# Recognizing a charged helical surface on SarZ

A surface of helices and short loops, where arginine, lysine and acidic residues lie among smaller nonpolar groups, poses a problem of balance. A binder must cover the nonpolar parts while compensating any polar group that it deprives of water. Here the surface belongs to the helix-turn-helix transcriptional regulator SarZ, and its partner is a 94-residue minibinder.

Target sequence: MDNKEKIYEEALKLDNQICFPLYAASRLIVRKYRPMLEKIGLTYPQYLVMMVLWENKNMNVKDLGEKLYLDSGTLTPLLKRLEAADFISRERDKKDERTVIINLTDKGTKLKQDAKEIPISMMEDCCGESIDLIKLRESLNELIKSLK

Starting binder: GYYARLIAREERRLDRLAHRLYRQQRALAAARAAAGGEEEDEEEKKTKKLIMEAQYVFDDLMELREDMKGGVSPAQMARFRSLVRRVEALLDAQ

The two are predicted to dock like this:
């Protein structure tokens, strides 16, 4: 086996893949969130939507999809379920019927208090001194930017 | 296409199930508001758990539907139908 074929063979091994740790970490993190999020009635994608709204109070659907990297086919059913739980309301912009504005309800606003321990619990579970979360986030954002 | 027509039929069923889920979520929210913060009983906890599980299956279905836009395998179609039937069973258990 020449050196070129050995390099190709090593490149196909799972342990040498950069992308597999990203895939695995993503799935493991979401699974760790699930028991905490079930207690407050959210799935993980719903939690992401709520975090954006807790920071911004309202947002149109287009901007929300752009911020979360979700298309409308995925986002609209998600928002309908949040509306059904009375955490958000949806309304059309009076001046542009194509624009849908997402607002927090009073119940959705109060939910933030029930959720405030979740980031702390995740940091305790994931934060060993060996993981620099700020540097990791920066690298992941650079990767996302290059993949767009 | 052949798979496009099969998917369209299952999507109409899924849409009806989504409306059922919406109504059950609204009913639960209304019941919680009327209870005024009182502790949930065992029946309420069961209903809440079934609704949450149905929501997770809906999330899985939305991801699978997105994957299927690029082409549908028999395995994907079988899984799609299986997940639709699981949502139906969860909602029927209410």
């Amino acid at each position: 086996m020449d050196n070129k074929e050995k390099i190709y063979e090593e490149a196909l091994k799972l342990d040498n893949q950069i992308c597999f740790p990203l895939y695995a970490a993503s799935r493991l993190i979401v699974r760790k969130y699930r028991p905490m999020l079930e207690k407050i009635g959210l799935t993980y994608p719903q939690y992401l939507v709520m975090m954006v709204l807790w920071e911004n109070k309202n947002m149109n659907v287009k901007d929300l999809g752009e911020k979360l990297y979700l298309d409308s086919g995925t986002l609209t059913p998600l928002l309908k379920r949040l509306e059904a739980a009375d955490f958000i309301s949806r309304e059309r912009d009076k001046k542009d019927e194509r624009t849908v504005i997402i607002n927090l309800t009073d119940k959705g606003t109060k939910l933030k208090q029930d959720a405030k321990e979740i980031p702390i619990s995740m940091m305790e579970d994931c934060c060993g001194e060996s993981i620099d979360l700020i540097k990791l986030r920066e690298s992941l954002n650079e990767l996302i930017k290059s993949l767009k | 296409g052949y798979y496009a027509r099969l998917i369209a039929r299952e999507e109409r069923r899924l849409d009806r199930l989504a409306h059922r889920l919406y109504r059950q979520q609204r009913a639960l929210a209304a019941a919680r508001a009327a209870a005024g913060g009182e502790e949930e009983d065992e029946e309420e906890k069961k209903t809440k758990k079934l609704i949450m599980e149905a929501q997770y299956v809906f999330d899985d279905l939305m991801e699978l539907r997105e994957d299927m836009k690029g082409g549908v395998s028999p395995a994907q179609m079988a899984r799609f139908r299986s997940l639709v039937r699981r949502v139906e069973a969860l909602l029927d258990a209410q």

All structures and binding changes come from a model's assessment of each variant, not from measurement. Every mutation is in the binder, and each mutant is compared with the baseline, the best design so far. The starting design has no reliably predicted position on SarZ.

## p.Arg26Lys and p.Asp59Met

The mutant carrying p.Arg26Lys and p.Asp59Met is predicted to bind worse. Helix 1 keeps its positive charge, while helix 2 exchanges an acid for a nonpolar chain. Neither design is placed reliably, so contacts cannot explain the difference. The starting design remains the baseline.

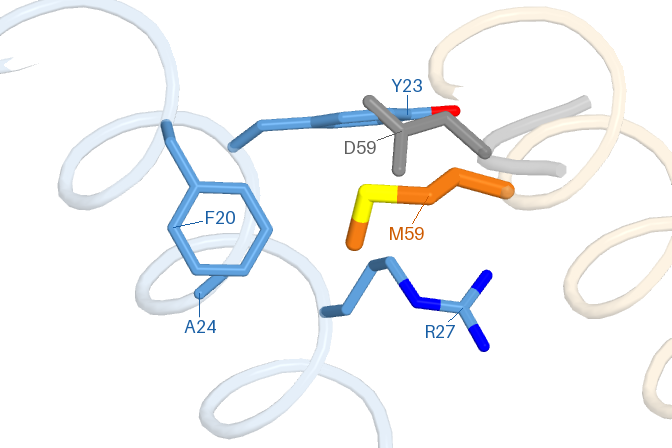
The p.Asp59Met site near target Phe20, Tyr23, Ala24 and Arg27, with the old binder laid onto the new pose (old side chain gray, new orange, target residues blue). Throughout, dashed lines are the polar contacts of just the one model drawn; the description keeps to bonds found in a majority of the models.

## p.Lys48Ala and p.Glu53Val

Together, p.Lys48Ala and p.Glu53Val rank lower and are dropped. Both replace charges on helix 2 with small nonpolar groups, but the binding geometry remains too uncertain to interpret.

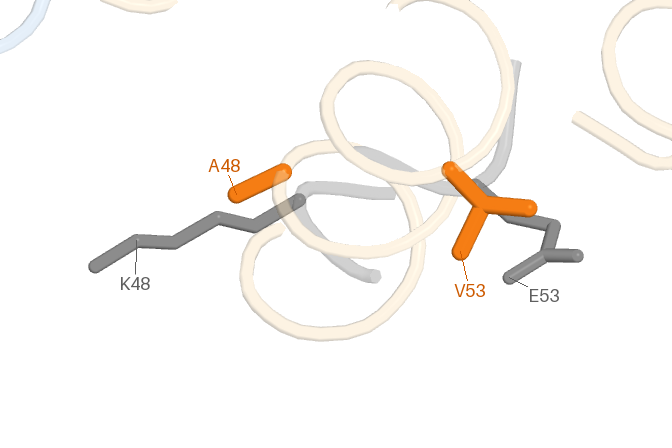
The p.Lys48Ala and p.Glu53Val sites, with the old binder laid onto the new pose and no target residue close enough to draw.

## p.Gln55Asn and p.Phe58Leu

With p.Gln55Asn and p.Phe58Leu, the modelled interface improves. A defined complex emerges in which helix 2 engages target Arg81: binder Asn55 hydrogen-bonds to it through both backbone and side chain, and Leu58 rests against it. The smaller side chains may make room for the arginine, although their contributions cannot be separated. Both enter the baseline.

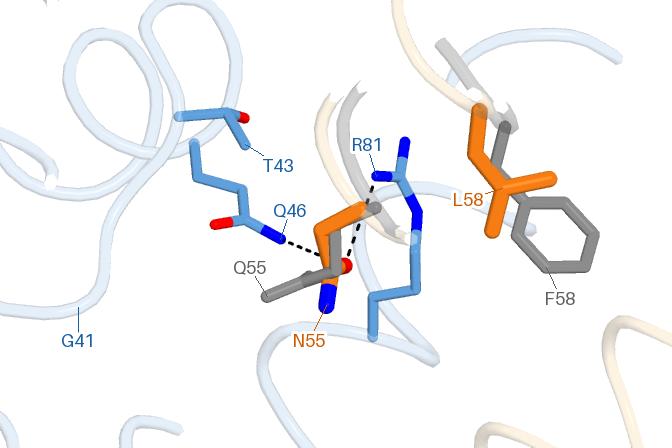
The p.Gln55Asn and p.Phe58Leu mutations beside target Gly41, Thr43, Gln46 and Arg81.

## p.Glu53Asp

The mutation p.Glu53Asp is predicted to be roughly neutral. On helix 2, Glu53 forms a salt bridge with target Arg34, whereas the shorter aspartate lies near the similarly charged target Glu38. Binder Arg26 meanwhile gains a hydrogen bond between its backbone and that of target Ala84. Either this compensates or the salt bridge may matter little. The baseline keeps Glu53.

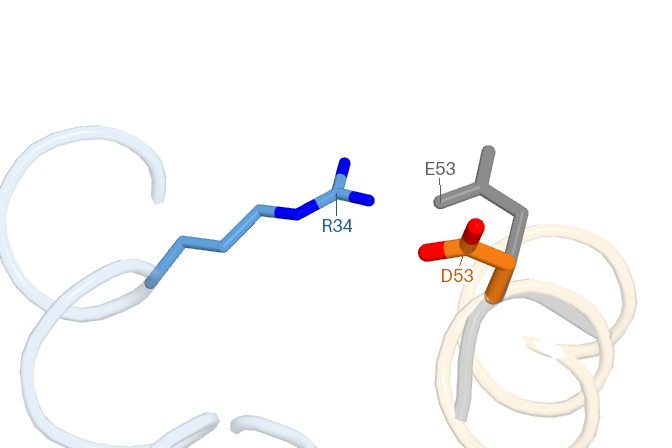
The p.Glu53Asp mutation beside target Arg34.

## p.Tyr22Arg and p.Ala29Arg

Combining p.Tyr22Arg and p.Ala29Arg on helix 1 is predicted to be deleterious. Binder Tyr22 lies against target Lys80 and Ala84 and hydrogen-bonds to Glu83; its replacement contacts Ala84 and Ala85 instead. Binder Ala29 only grazes the target, while Arg29 brings a positive charge near target Lys107, suggesting repulsion.

Binder Gln25 and Arg26 also lose contact with target Ala84. Gains elsewhere, including a salt bridge from binder Asp15 to target Arg81, apparently do not compensate, and the mutant is set aside.

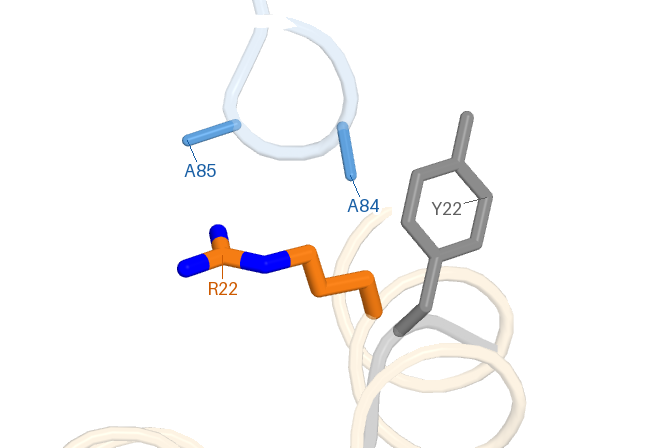
The p.Tyr22Arg site near target Ala84 and Ala85, with the old binder laid onto the new pose.

## p.Arg26Lys and p.Lys69Met

The pair p.Arg26Lys and p.Lys69Met ranks far lower and is discarded. In the baseline, binder Arg26 covers target Ala84 and hydrogen-bonds to the backbone of Glu83, while binder Lys69 on helix 2 pairs with target Asp71. Lysine lacks arginine's flat guanidinium group, and methionine cannot form a salt bridge. Either loss could explain why the mutant has no dependable placement.

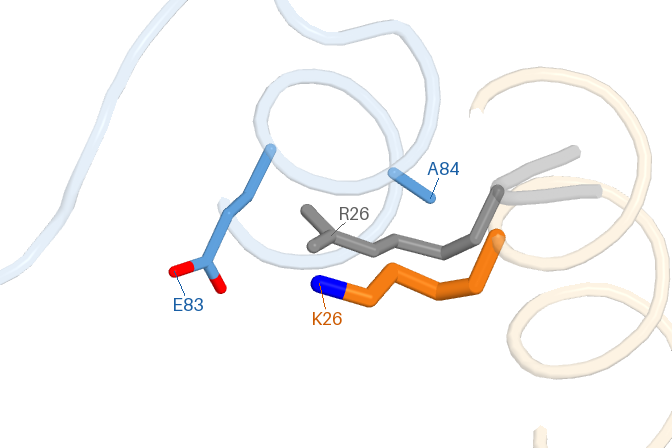
The p.Arg26Lys mutation beside target Glu83 and Ala84.

## p.Ala29Arg and p.Leu58Phe

By the model, p.Ala29Arg with p.Leu58Phe makes the design less likely to bind. Its orientation becomes uncertain. Arginine may be unwelcome near target Lys107, or the rigid phenyl ring may fit against target Arg81 less well than leucine does. The baseline is unchanged.

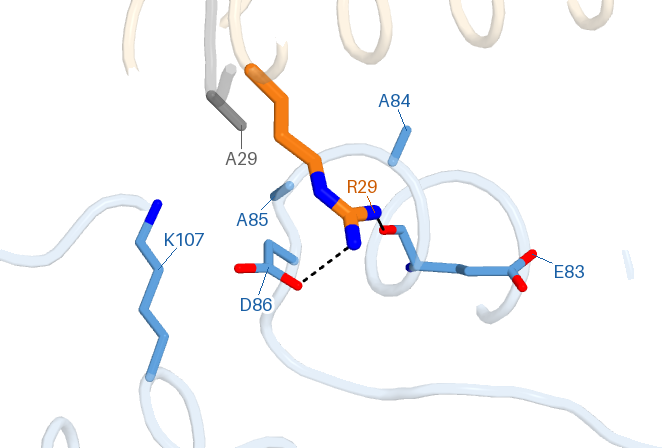
The p.Ala29Arg mutation among target Glu83, Ala84, Ala85, Asp86 and Lys107.

## p.Tyr56Lys

The modelled interface deteriorates sharply with p.Tyr56Lys. On helix 2, Tyr56 nestles against target Arg34, Glu38 and Thr43 and hydrogen-bonds to the backbone of Leu42. With lysine, no well-defined complex remains. A flexible cation probably cannot replace a broad ring tipped by a hydroxyl, and tyrosine stays.

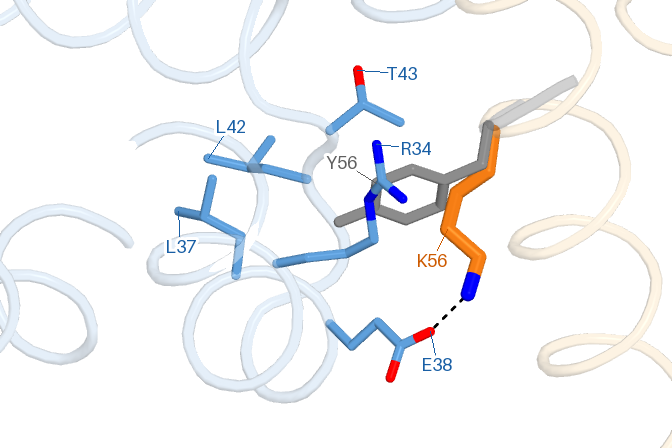
The p.Tyr56Lys mutation among target Arg34, Leu37, Glu38, Leu42 and Thr43.

## p.Met62Ile

The p.Met62Ile mutant is predicted to bind worse. Met62 on helix 2 touches target Pro45 and Thr74; isoleucine keeps Thr74 but trades Pro45 for Leu78. On helix 1, Tyr22 loses contact with target Lys80, and Arg26 loses its bond to the target Glu83 backbone. Branching close to the main chain may shift how the binder sits, so similar hydrophobicity appears insufficient. Methionine is retained.

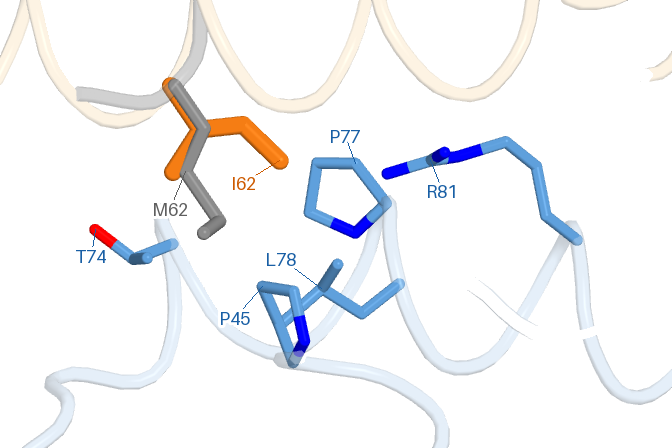
The p.Met62Ile mutation among target Pro45, Thr74, Pro77, Leu78 and Arg81.

## p.Leu58Ala, p.Asp59Leu and p.Lys69Tyr

A mutant combining p.Leu58Ala, p.Asp59Leu and p.Lys69Tyr ranks lower and is not kept. Baseline Asp59 sits against target Thr43 and Pro45, hydrogen-bonds to Thr43 and forms a salt bridge with Arg81. The mutations remove that carboxylate, shorten the side chain at 58 beside Arg81 and take away the charged partner of target Asp71. The resulting geometry is uncertain, and no single loss can be blamed.

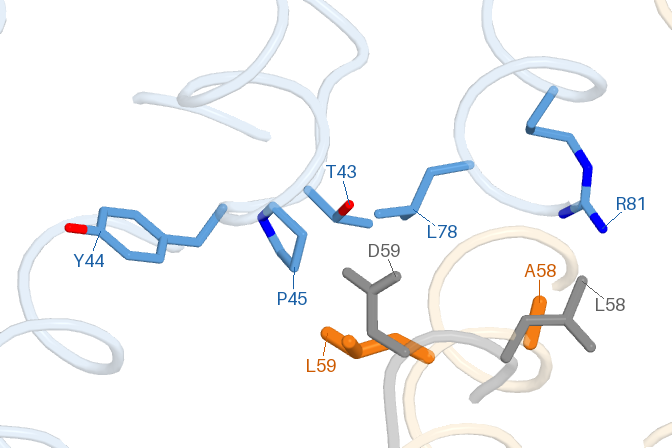
The p.Leu58Ala and p.Asp59Leu mutations near target Thr43, Pro45 and Arg81.

## p.Ala18Glu, p.Tyr22Arg and p.Asp67Gln

Taken together, p.Ala18Glu, p.Tyr22Arg and p.Asp67Gln are predicted to be beneficial, and all join the baseline. Glu18 on helix 1 brushes target Pro77, where alanine had no consistent contact. Position 67 on helix 2 has no lasting partner before or after. Binder Arg22 preserves packing against target Lys80 and Ala84, despite sharing the lysine's charge.

Binder Gln25 gains a hydrogen bond to the target Arg81 backbone, and Arg26 exchanges its bond to target Glu83 for a backbone-to-backbone bond with Ala84. These mixed changes offer no clear cause, but they show that Arg22 can be accommodated in this combination.

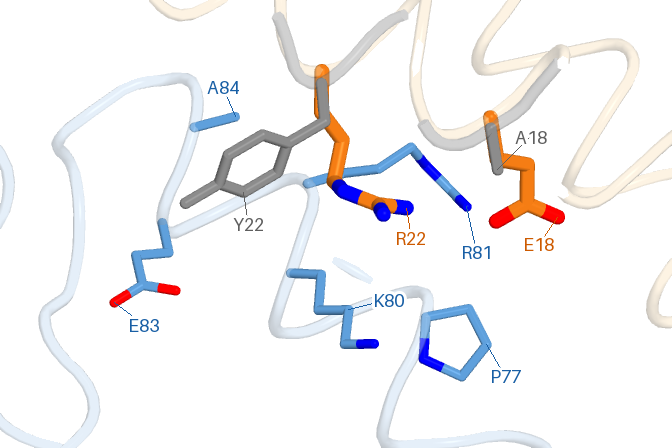
The p.Ala18Glu and p.Tyr22Arg mutations near target Pro77, Lys80, Arg81, Glu83 and Ala84.

## p.Asp59Phe

On its own, p.Asp59Phe is predicted to be strongly deleterious, and it is rejected. A phenyl ring can reproduce neither aspartate's hydrogen bond to target Thr43 nor its salt bridge with Arg81, and the model no longer settles on a complex. Losing these polar interactions is a plausible cause, consistent with the earlier mutants containing methionine or leucine here.

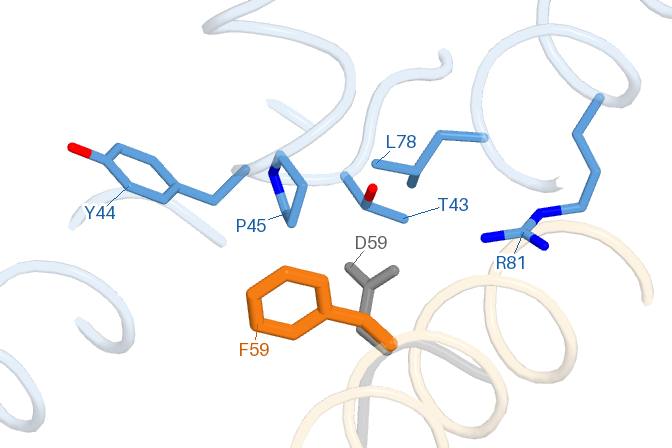
The p.Asp59Phe site near target Thr43, Pro45 and Arg81, with the mutant laid onto the earlier design's pose.

## p.Ala29Arg, p.Asn55Gln and p.Leu58Phe

With p.Ala29Arg, p.Asn55Gln and p.Leu58Phe, the design is predicted to bind far worse. Baseline Asn55 hydrogen-bonds to target Gln46 and Arg81, and Leu58 lies against that same arginine. Restoring the larger starting residues accompanies a return to uncertain placement. This fits a need for compact side chains there, although binder Arg29 may contribute. None is carried forward.

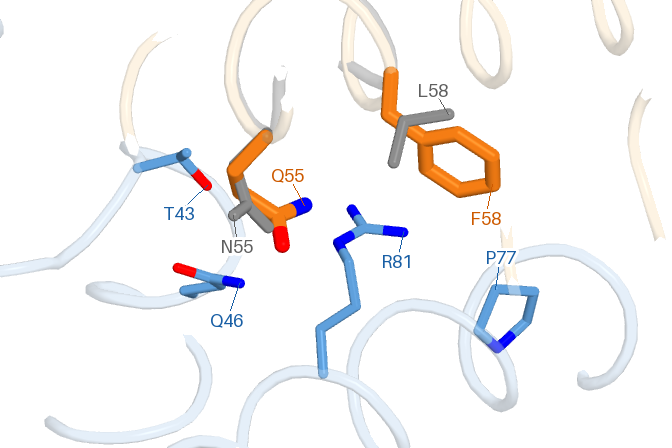
The p.Asn55Gln and p.Leu58Phe sites near target Gln46 and Arg81, with the mutant laid onto the earlier design's pose.

## p.Met52His and p.Asp59Leu

Pairing p.Met52His with p.Asp59Leu gives a mutant that ranks far lower, so the baseline stands. Met52 on helix 2 lies along target loop residues Gly41 and Leu42, which a polar ring may suit less well. Leucine again removes the carboxylate serving target Thr43 and Arg81. The complex is poorly defined, and the effect of histidine alone is unknown.

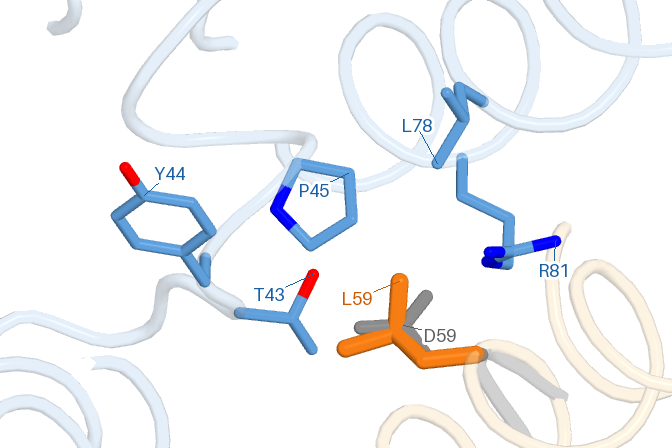
The p.Asp59Leu site near target Thr43, Pro45 and Arg81, with the mutant laid onto the earlier design's pose.

## p.Ala29Val

The p.Ala29Val mutant is predicted to bind far better. Alanine on helix 1 only skims target Ala84, Ala85, Asp86 and Lys107, whereas valine settles against Ala85. Binder Gln25 now lies against Ala85 too, although the hydrogen bonds from Gln25 and Arg26 to the target backbone are lost. A little uncharged bulk probably closes a gap, and Val29 enters the baseline.

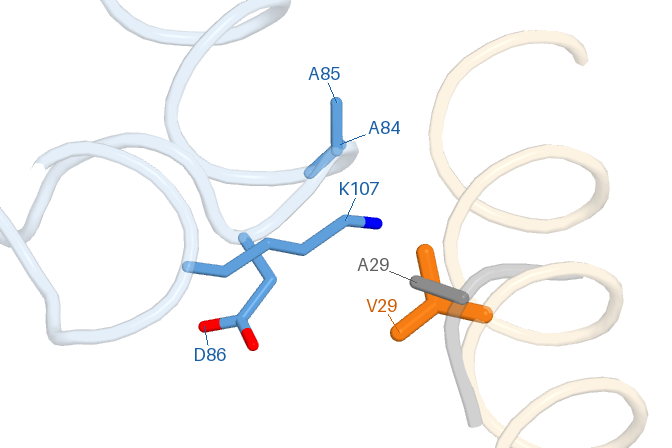
The p.Ala29Val mutation among target Ala84, Ala85, Asp86 and Lys107.

## The resulting design

The best design carries p.Ala18Glu, p.Tyr22Arg, p.Ala29Val, p.Gln55Asn, p.Phe58Leu and p.Asp67Gln. It ranks far higher than the start, with a confidently predicted interface.

Final binder: GYYARLIAREERRLDRLEHRLRRQQRALVAARAAAGGEEEDEEEKKTKKLIMEANYVLDDLMELREQMKGGVSPAQMARFRSLVRRVEALLDAQ

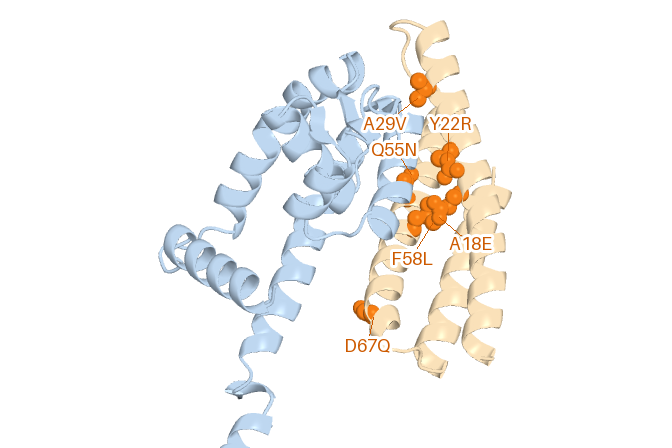
The whole final complex, with SarZ pale blue, the binder pale orange and side chains that differ from the start as orange spheres.

## What SarZ wants from a binder

On helix 2, the predictions favor aspartate at 59 to engage target Thr43 and Arg81, supported by the compact pair Asn55 and Leu58. They also favor tyrosine at 56 for combined packing and hydrogen bonding, and flexible methionine at 62. Binder Met52 and Lys69 add packing and a salt bridge, respectively, though neither is tested alone. Position 53 accepts either acid.

On helix 1, the predictions favor covering target Ala84 and Ala85 with Arg22, Gln25, Arg26 and, most clearly, a small hydrophobic valine at 29. They argue against nonpolar residues at 59, lysine at 56 and isoleucine at 62. Arginine at 29, lysine at 26 and the larger starting residues at 55 and 58 also look unfavorable, on the weaker evidence of combined mutations.